# Editing a nanobody against a Ner DNA-binding domain protein

The target is a Ner winged helix-turn-helix DNA-binding domain-containing protein from Pseudomonadota.

Target sequence: MNYEQYPLLNSFSQCDDGSWHAEDIKSAIRKSGITLRGLCERYDLPYGSVSKAISQPLKKGELAITDYLGVPVQLLFPTRWTVDGQRVRPRYADKYTTVAEYLSC

Starting nanobody, numbered sequentially along the chain: QVQLQESGGGLVQSGGSLRLSCAASRNIDDFYEMGWYRQAPGNQRELVASISFIGRTEYVDSVKGRFTISRDIAENTVYLQMNSLNPEDTAVYYCKGTNLGYDGRENYWGKGTQVTVSS

All structures and outcomes here come from computational predictions of the binding interface, not from measurements.

## Y32->W and F53->L

What happens when the binder's Y32 in CDR1 becomes tryptophan and F53 in CDR2 becomes leucine?

The modelled interaction gets much weaker, so the starting design remains the incumbent. Y32 packs against target L63 and D67 and hydrogen bonds to T66 and the V73 backbone, while F53 lies against target Y43, L63, A64 and D67. The mutant cannot be placed reliably on the target. Tryptophan adds bulk without a hydroxyl and leucine lacks a flat ring, so either could spoil the fit.

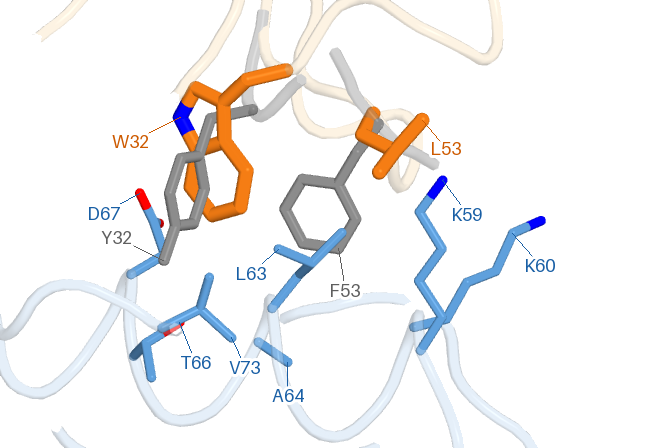
Y32->W and F53->L near target L63, A64, T66 and D67, with old side chains gray, new ones orange and target residues blue. These views use one predicted model apiece and draw its polar contacts as dashes; the description keeps to bonds found in a majority of the models.

## I54->D and D103->S

How does the binder fare with aspartate at 54 in CDR2 and serine at 103 in CDR3?

The pair is predicted to be harmful and is dropped. I54 rests against target Y43, which aspartate only grazes, and either residue at 103 just brushes target Q5 and Y6. Some contacts form elsewhere, but the binder loses R56's salt bridge to target D44 and G101's hydrogen bond to target Q74. A negative charge close to D44 may be part of the cost.

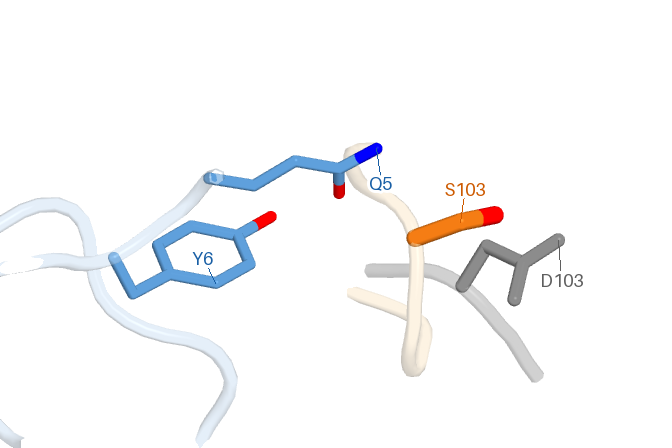
D103->S beside target Q5 and Y6.

## R56->Q, L100->N and N107->D

What comes of glutamine at 56 in CDR2, with asparagine at 100 and aspartate at 107 in CDR3?

The modelled interaction gets stronger, and this mutant becomes the incumbent. R56 has a salt bridge to target D44 and a hydrogen bond to the R42 backbone, whereas glutamine hardly reaches R42. L100 lies along target P72, V73 and Q74; asparagine keeps V73 and adds G85. Position 107 has no lasting contact either way. These contacts do not explain the gain or single out an edit, but they suggest that the salt bridge is dispensable.

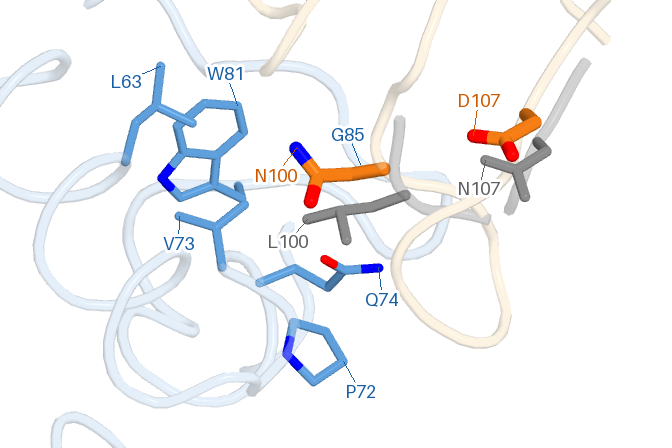
L100->N and N107->D, with target P72, V73, Q74 and G85.

## Y32->N and D103->N

Does asparagine suit binder positions 32 and 103?

Together the edits weaken the modelled interaction, and neither is kept. N32 hydrogen bonds to target D67 but gives up the tyrosine's packing on L63 and D67 and its bond to T66. Position 103 stays at the fringe, near target Y6. The missing ring is the likelier cause, since a short amide covers much less of the helix.

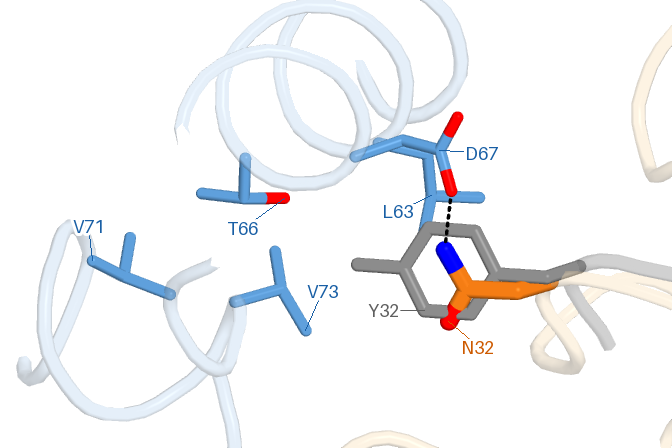
Y32->N beside target L63, T66 and D67.

## D30->E and R105->L

What if D30 in CDR1 lengthens to glutamate while R105 in CDR3 becomes leucine?

This mutant is predicted to be very harmful and is set aside. In the incumbent, D30 forms a salt bridge with target K59 and packs against W81, and R105 pairs with target D67. No dependable bound arrangement emerges after the edits. Leucine cannot replace an ion pair, and glutamate's extra carbon may misplace the other charge.

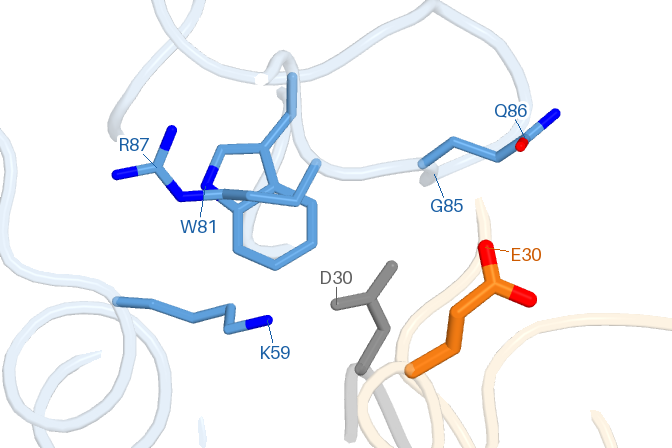
D30->E, with the mutant laid onto the incumbent's pose, near target K59, W81 and R87.

## D30->E, F53->M and Y102->K

How does glutamate at 30 do alongside methionine at 53 and lysine at 102 in CDR3?

The modelled interaction gets far weaker, leaving the incumbent in place. E30 keeps the salt bridge to target K59 but leaves W81. M53 touches target Y43 and L63, losing the phenylalanine's contacts with K60 and A64. K102 sits against target D84, where the tyrosine meets V83. Preserving the charge pair is not enough, perhaps because so much nonpolar packing goes.

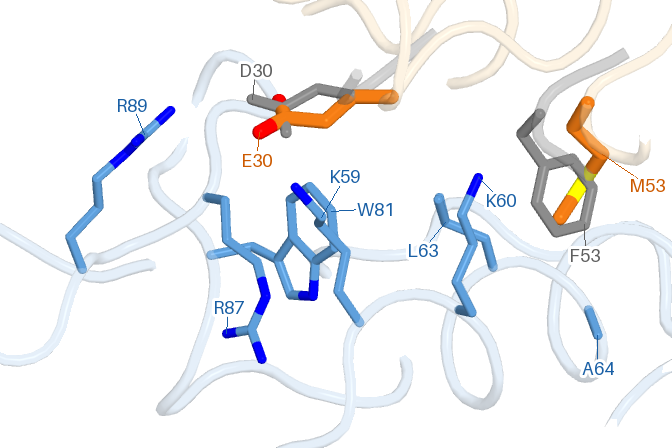
F53->M and D30->E among target K59, K60, L63, A64 and W81.

## R26->N and D30->R

What follows if CDR1 loses its arginine at 26 and gains one at 30?

The edits are predicted to be harmful and are discarded. R26 hydrogen bonds to the target's D84 backbone and packs against Q86, while N26 holds nothing consistently. The binder docks differently, with position 30 leaving target K59 and W81 and making a backbone hydrogen bond to Q74. Repulsion between the new arginine and K59 could plausibly drive that move.

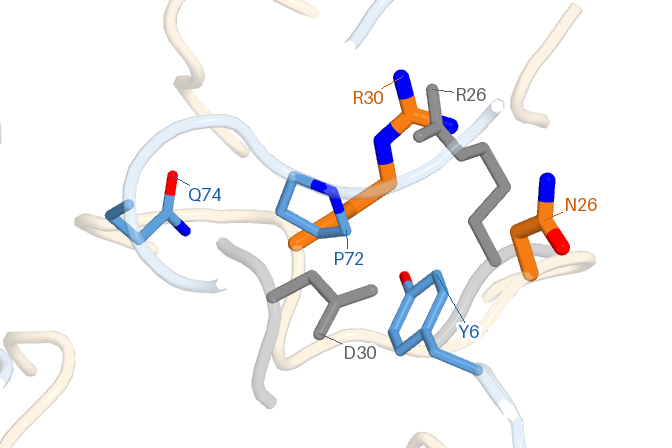
D30->R and R26->N, with the incumbent laid onto the new pose, near target Y6, P72 and Q74.

## F31->L

What does leucine do in place of F31 in CDR1?

This single edit makes the modelled interaction much weaker, so F31 stays. The phenylalanine has no persistent target contact, yet the mutant has no convincing docked position. Lost contacts cannot account for that. The ring may instead brace the loop, holding its neighbours D30 and Y32 toward the target.

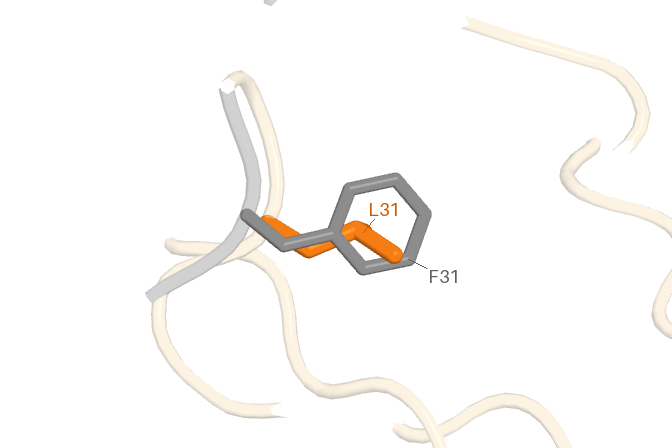
F31->L, with the mutant laid onto the incumbent's pose and no target residue close enough to draw.

## I54->S and T57->I

What is the effect of serine at 54 and isoleucine at 57, both in CDR2?

The pair is predicted to be helpful and makes a new incumbent. Where I54 packs against target Y43, serine hydrogen bonds to that residue's backbone. The binder's Q56 also engages, bonding to the target's R42 backbone and packing against Y43 and D44. Position 57 makes no regular contact before or after. A small polar residue may let the loop settle closer, though I57 could contribute by shaping it.

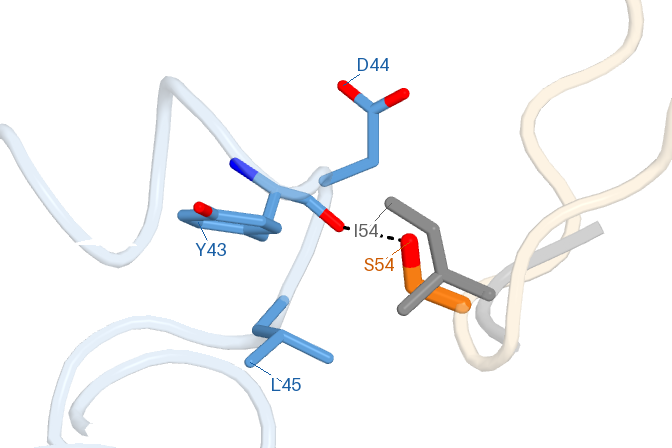
I54->S beside target Y43, D44 and L45.

## F53->M and G104->S

Can the binder take methionine at 53 with serine at 104 in CDR3?

The modelled interaction weakens sharply, and the incumbent stands. F53 spans target Y43, K60, L63 and A64, while G104 only skims target P72 and Q74. The mutant's placement is too uncertain to show contacts. Flexible methionine may fill the ring's site poorly, and serine may restrict a backbone turn that glycine allows.

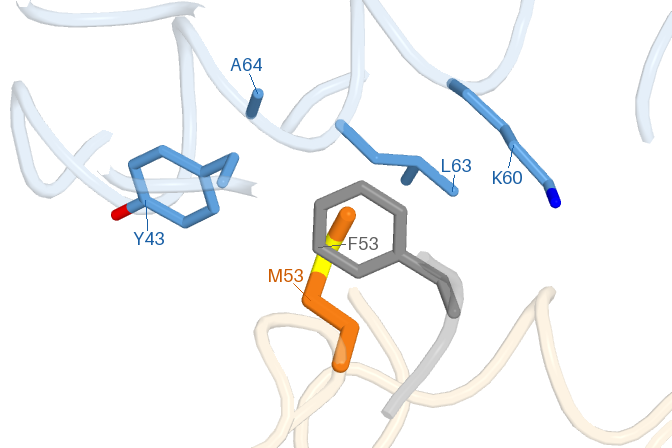
F53->M among target Y43, K60, L63 and A64.

## D29->L, D30->E and G104->D

What if CDR1's two aspartates become leucine and glutamate, and G104 becomes aspartate?

The combination is predicted to be highly harmful and is not carried forward. D29 and D30 both form salt bridges with target K59, and the mutant finds no reliable position. Leucine removes one charge, glutamate shifts the other, and D104 adds charge and bulk near target P72 and Q74. Any of these could be responsible.

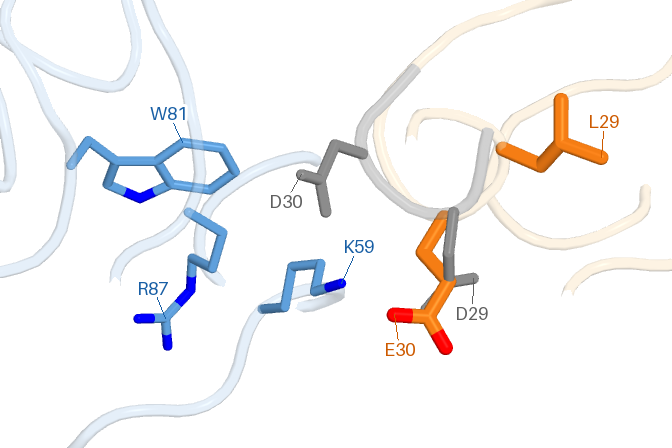
D30->E and D29->L, with the mutant laid onto the incumbent's pose, near target K59, W81 and R87.

## S54->W

How does a large aromatic side chain fare at binder position 54?

The modelled interaction gets weaker, so serine is retained. Tryptophan trades the hydrogen bond to target Y43's backbone for one to K60's, and packs against Y43, L45, L63, A64 and D67. However, the binder's F53 loses target Y43 and A64 while gaining K59, and its R26 loses a salt bridge to target D84. The new ring appears to compete for F53's site, so its broad contact brings no net benefit.

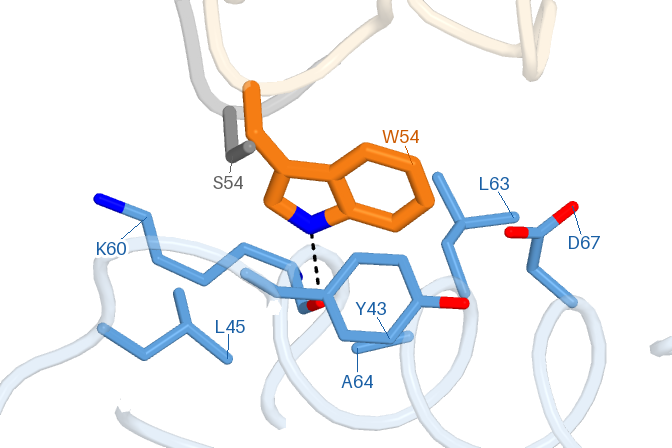
S54->W among target Y43, L45, K60, L63, A64 and D67.

## Y32->M and Y102->D

What happens when the binder's tyrosines at 32 and 102 become methionine and aspartate?

A much weaker modelled interaction results, and both tyrosines stay. The mutant cannot be docked with confidence. Methionine lacks the ring and hydroxyl that Y32 presents to target L63, T66 and D67. Aspartate is a poor substitute for Y102 against nonpolar target V83, and nearby D84 may repel it.

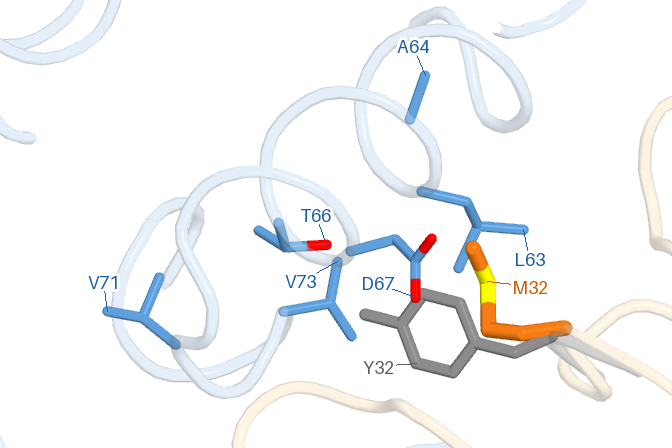
Y32->M, with the mutant laid onto the incumbent's pose, near target L63, T66 and D67.

## D29->L and D30->S

What if binder positions 29 and 30 both become uncharged?

The prediction is that this is very harmful, and the incumbent is unchanged. Neither leucine nor serine can form the aspartates' salt bridges with target K59, and no trustworthy complex emerges. That suggests the lysine needs an acidic partner, although D30's packing against target W81 is also at stake.

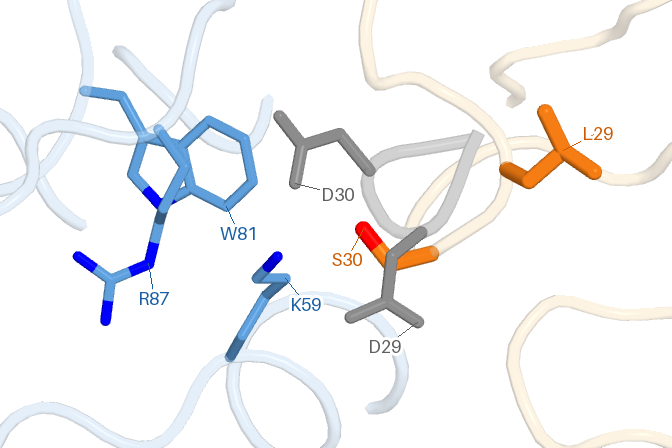
D30->S and D29->L, with the mutant laid onto the incumbent's pose, near target K59, W81 and R87.

## N99->G

What does removing the side chain at 99 in CDR3 do?

The modelled interaction gets stronger, and the mutant takes over as the incumbent. Neither asparagine nor glycine has a stable target contact here, so the contacts offer no explanation. Glycine's backbone freedom may help the adjoining N100, G101 and Y102 sit against the target.

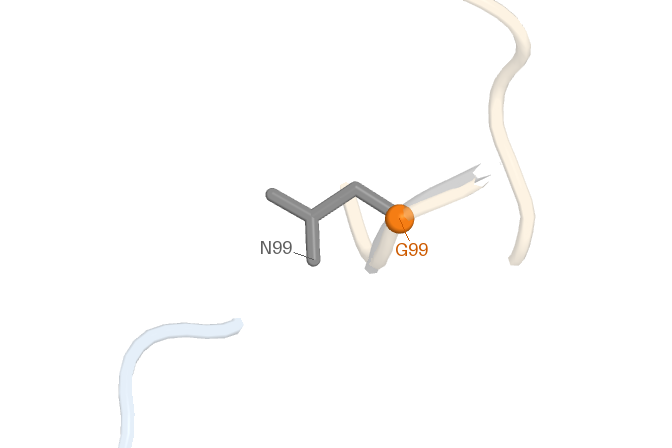
N99->G, with no target residue close enough to draw.

## F31->M and F53->G

How does the binder respond to methionine at 31 and glycine at 53?

These edits are predicted to be severely harmful and are left behind. F31 only grazes target L63, F53 covers Y43, K60, L63 and A64, and the mutant has no credible bound position. Glycine leaves nothing to fill that patch, while methionine may fail to support CDR1, as suspected for leucine.

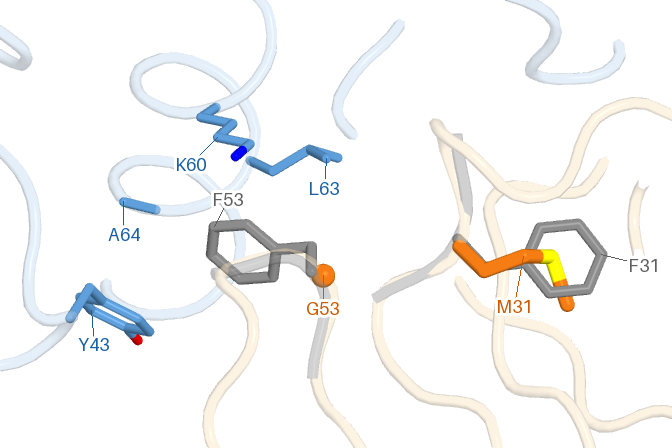
F31->M and F53->G, with the mutant laid onto the incumbent's pose, near target Y43, K60, L63 and A64.

## M34->V

Does valine in place of M34 in CDR1 make a difference?

It is predicted to be harmless, but with no clear gain the incumbent keeps methionine. Neither residue maintains contact with the target. This position usually points into a nanobody's core, where another hydrophobic side chain may serve equally well.

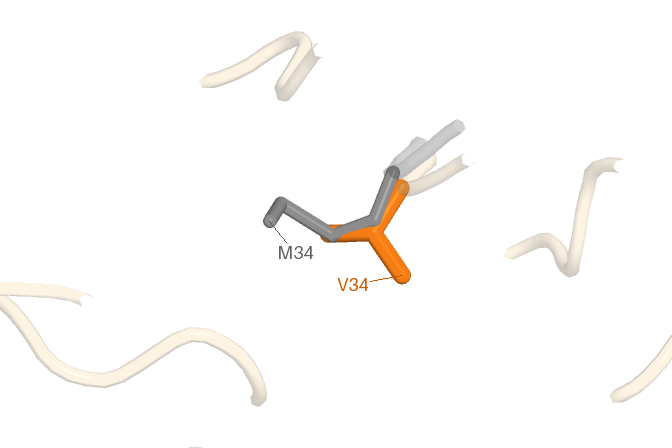
M34->V, with no target residue close enough to draw.

## D29->S

What happens when D29 becomes serine and D30 is left alone?

The modelled interaction stays about the same, and the incumbent retains aspartate. Serine replaces the salt bridge to target K59 with a hydrogen bond to the same lysine. A neutral polar partner seems sufficient here while D30 supplies the charge.

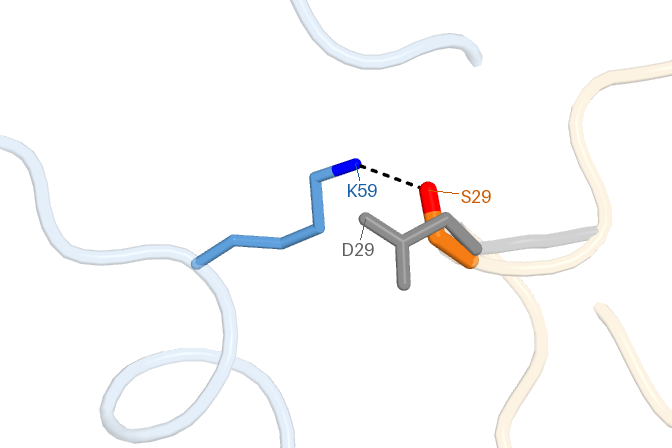
D29->S beside target K59.

## The final design

The best design is the last incumbent, carrying I54->S, R56->Q, T57->I, N99->G, L100->N and N107->D. Its modelled interaction is far stronger than that of the starting design, and its interface is predicted with confidence.

Final sequence: QVQLQESGGGLVQSGGSLRLSCAASRNIDDFYEMGWYRQAPGNQRELVASISFSGQIEYVDSVKGRFTISRDIAENTVYLQMNSLNPEDTAVYYCKGTGNGYDGREDYWGKGTQVTVSS

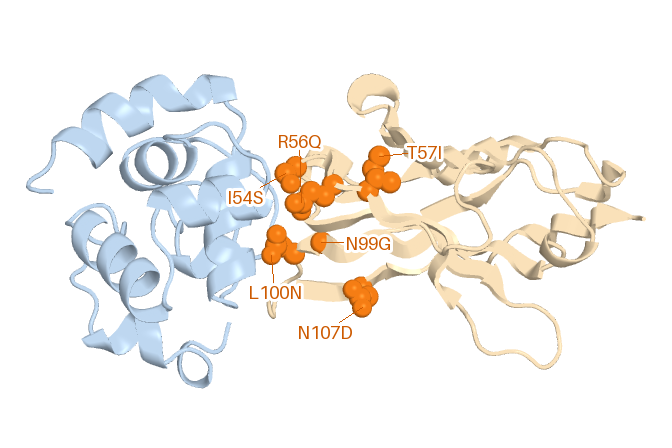
The whole final complex, with the target pale blue, the binder pale orange and side chains that differ from the start as orange spheres.

## What this target wants from a binder

The predictions favor an aromatic pair against the target helix carrying L63: binder F53 over target Y43, K60, L63 and A64, and Y32 against L63 and D67 with a hydrogen bond to T66. They also favor aspartate at binder position 30, facing target K59, W81 and R87, with aspartate or serine at 29. Every mutant altering 30, 32 or 53 is predicted to bind more weakly, though each carries other edits too.

Near target R42, Y43 and D44, the favored design uses neutral hydrogen-bonding residues, S54 and Q56. Its CDR3 has glycine at 99, N100 against target V73 and G85, G101 bonding to Q74, Y102 against M1 and V83, and R105 paired with D67. In CDR1, R26 rests on target Q86.

The predictions argue against tryptophan at 54, against stripping both acids from beside target K59, and against leucine at 31, where phenylalanine appears to matter despite hardly touching the target.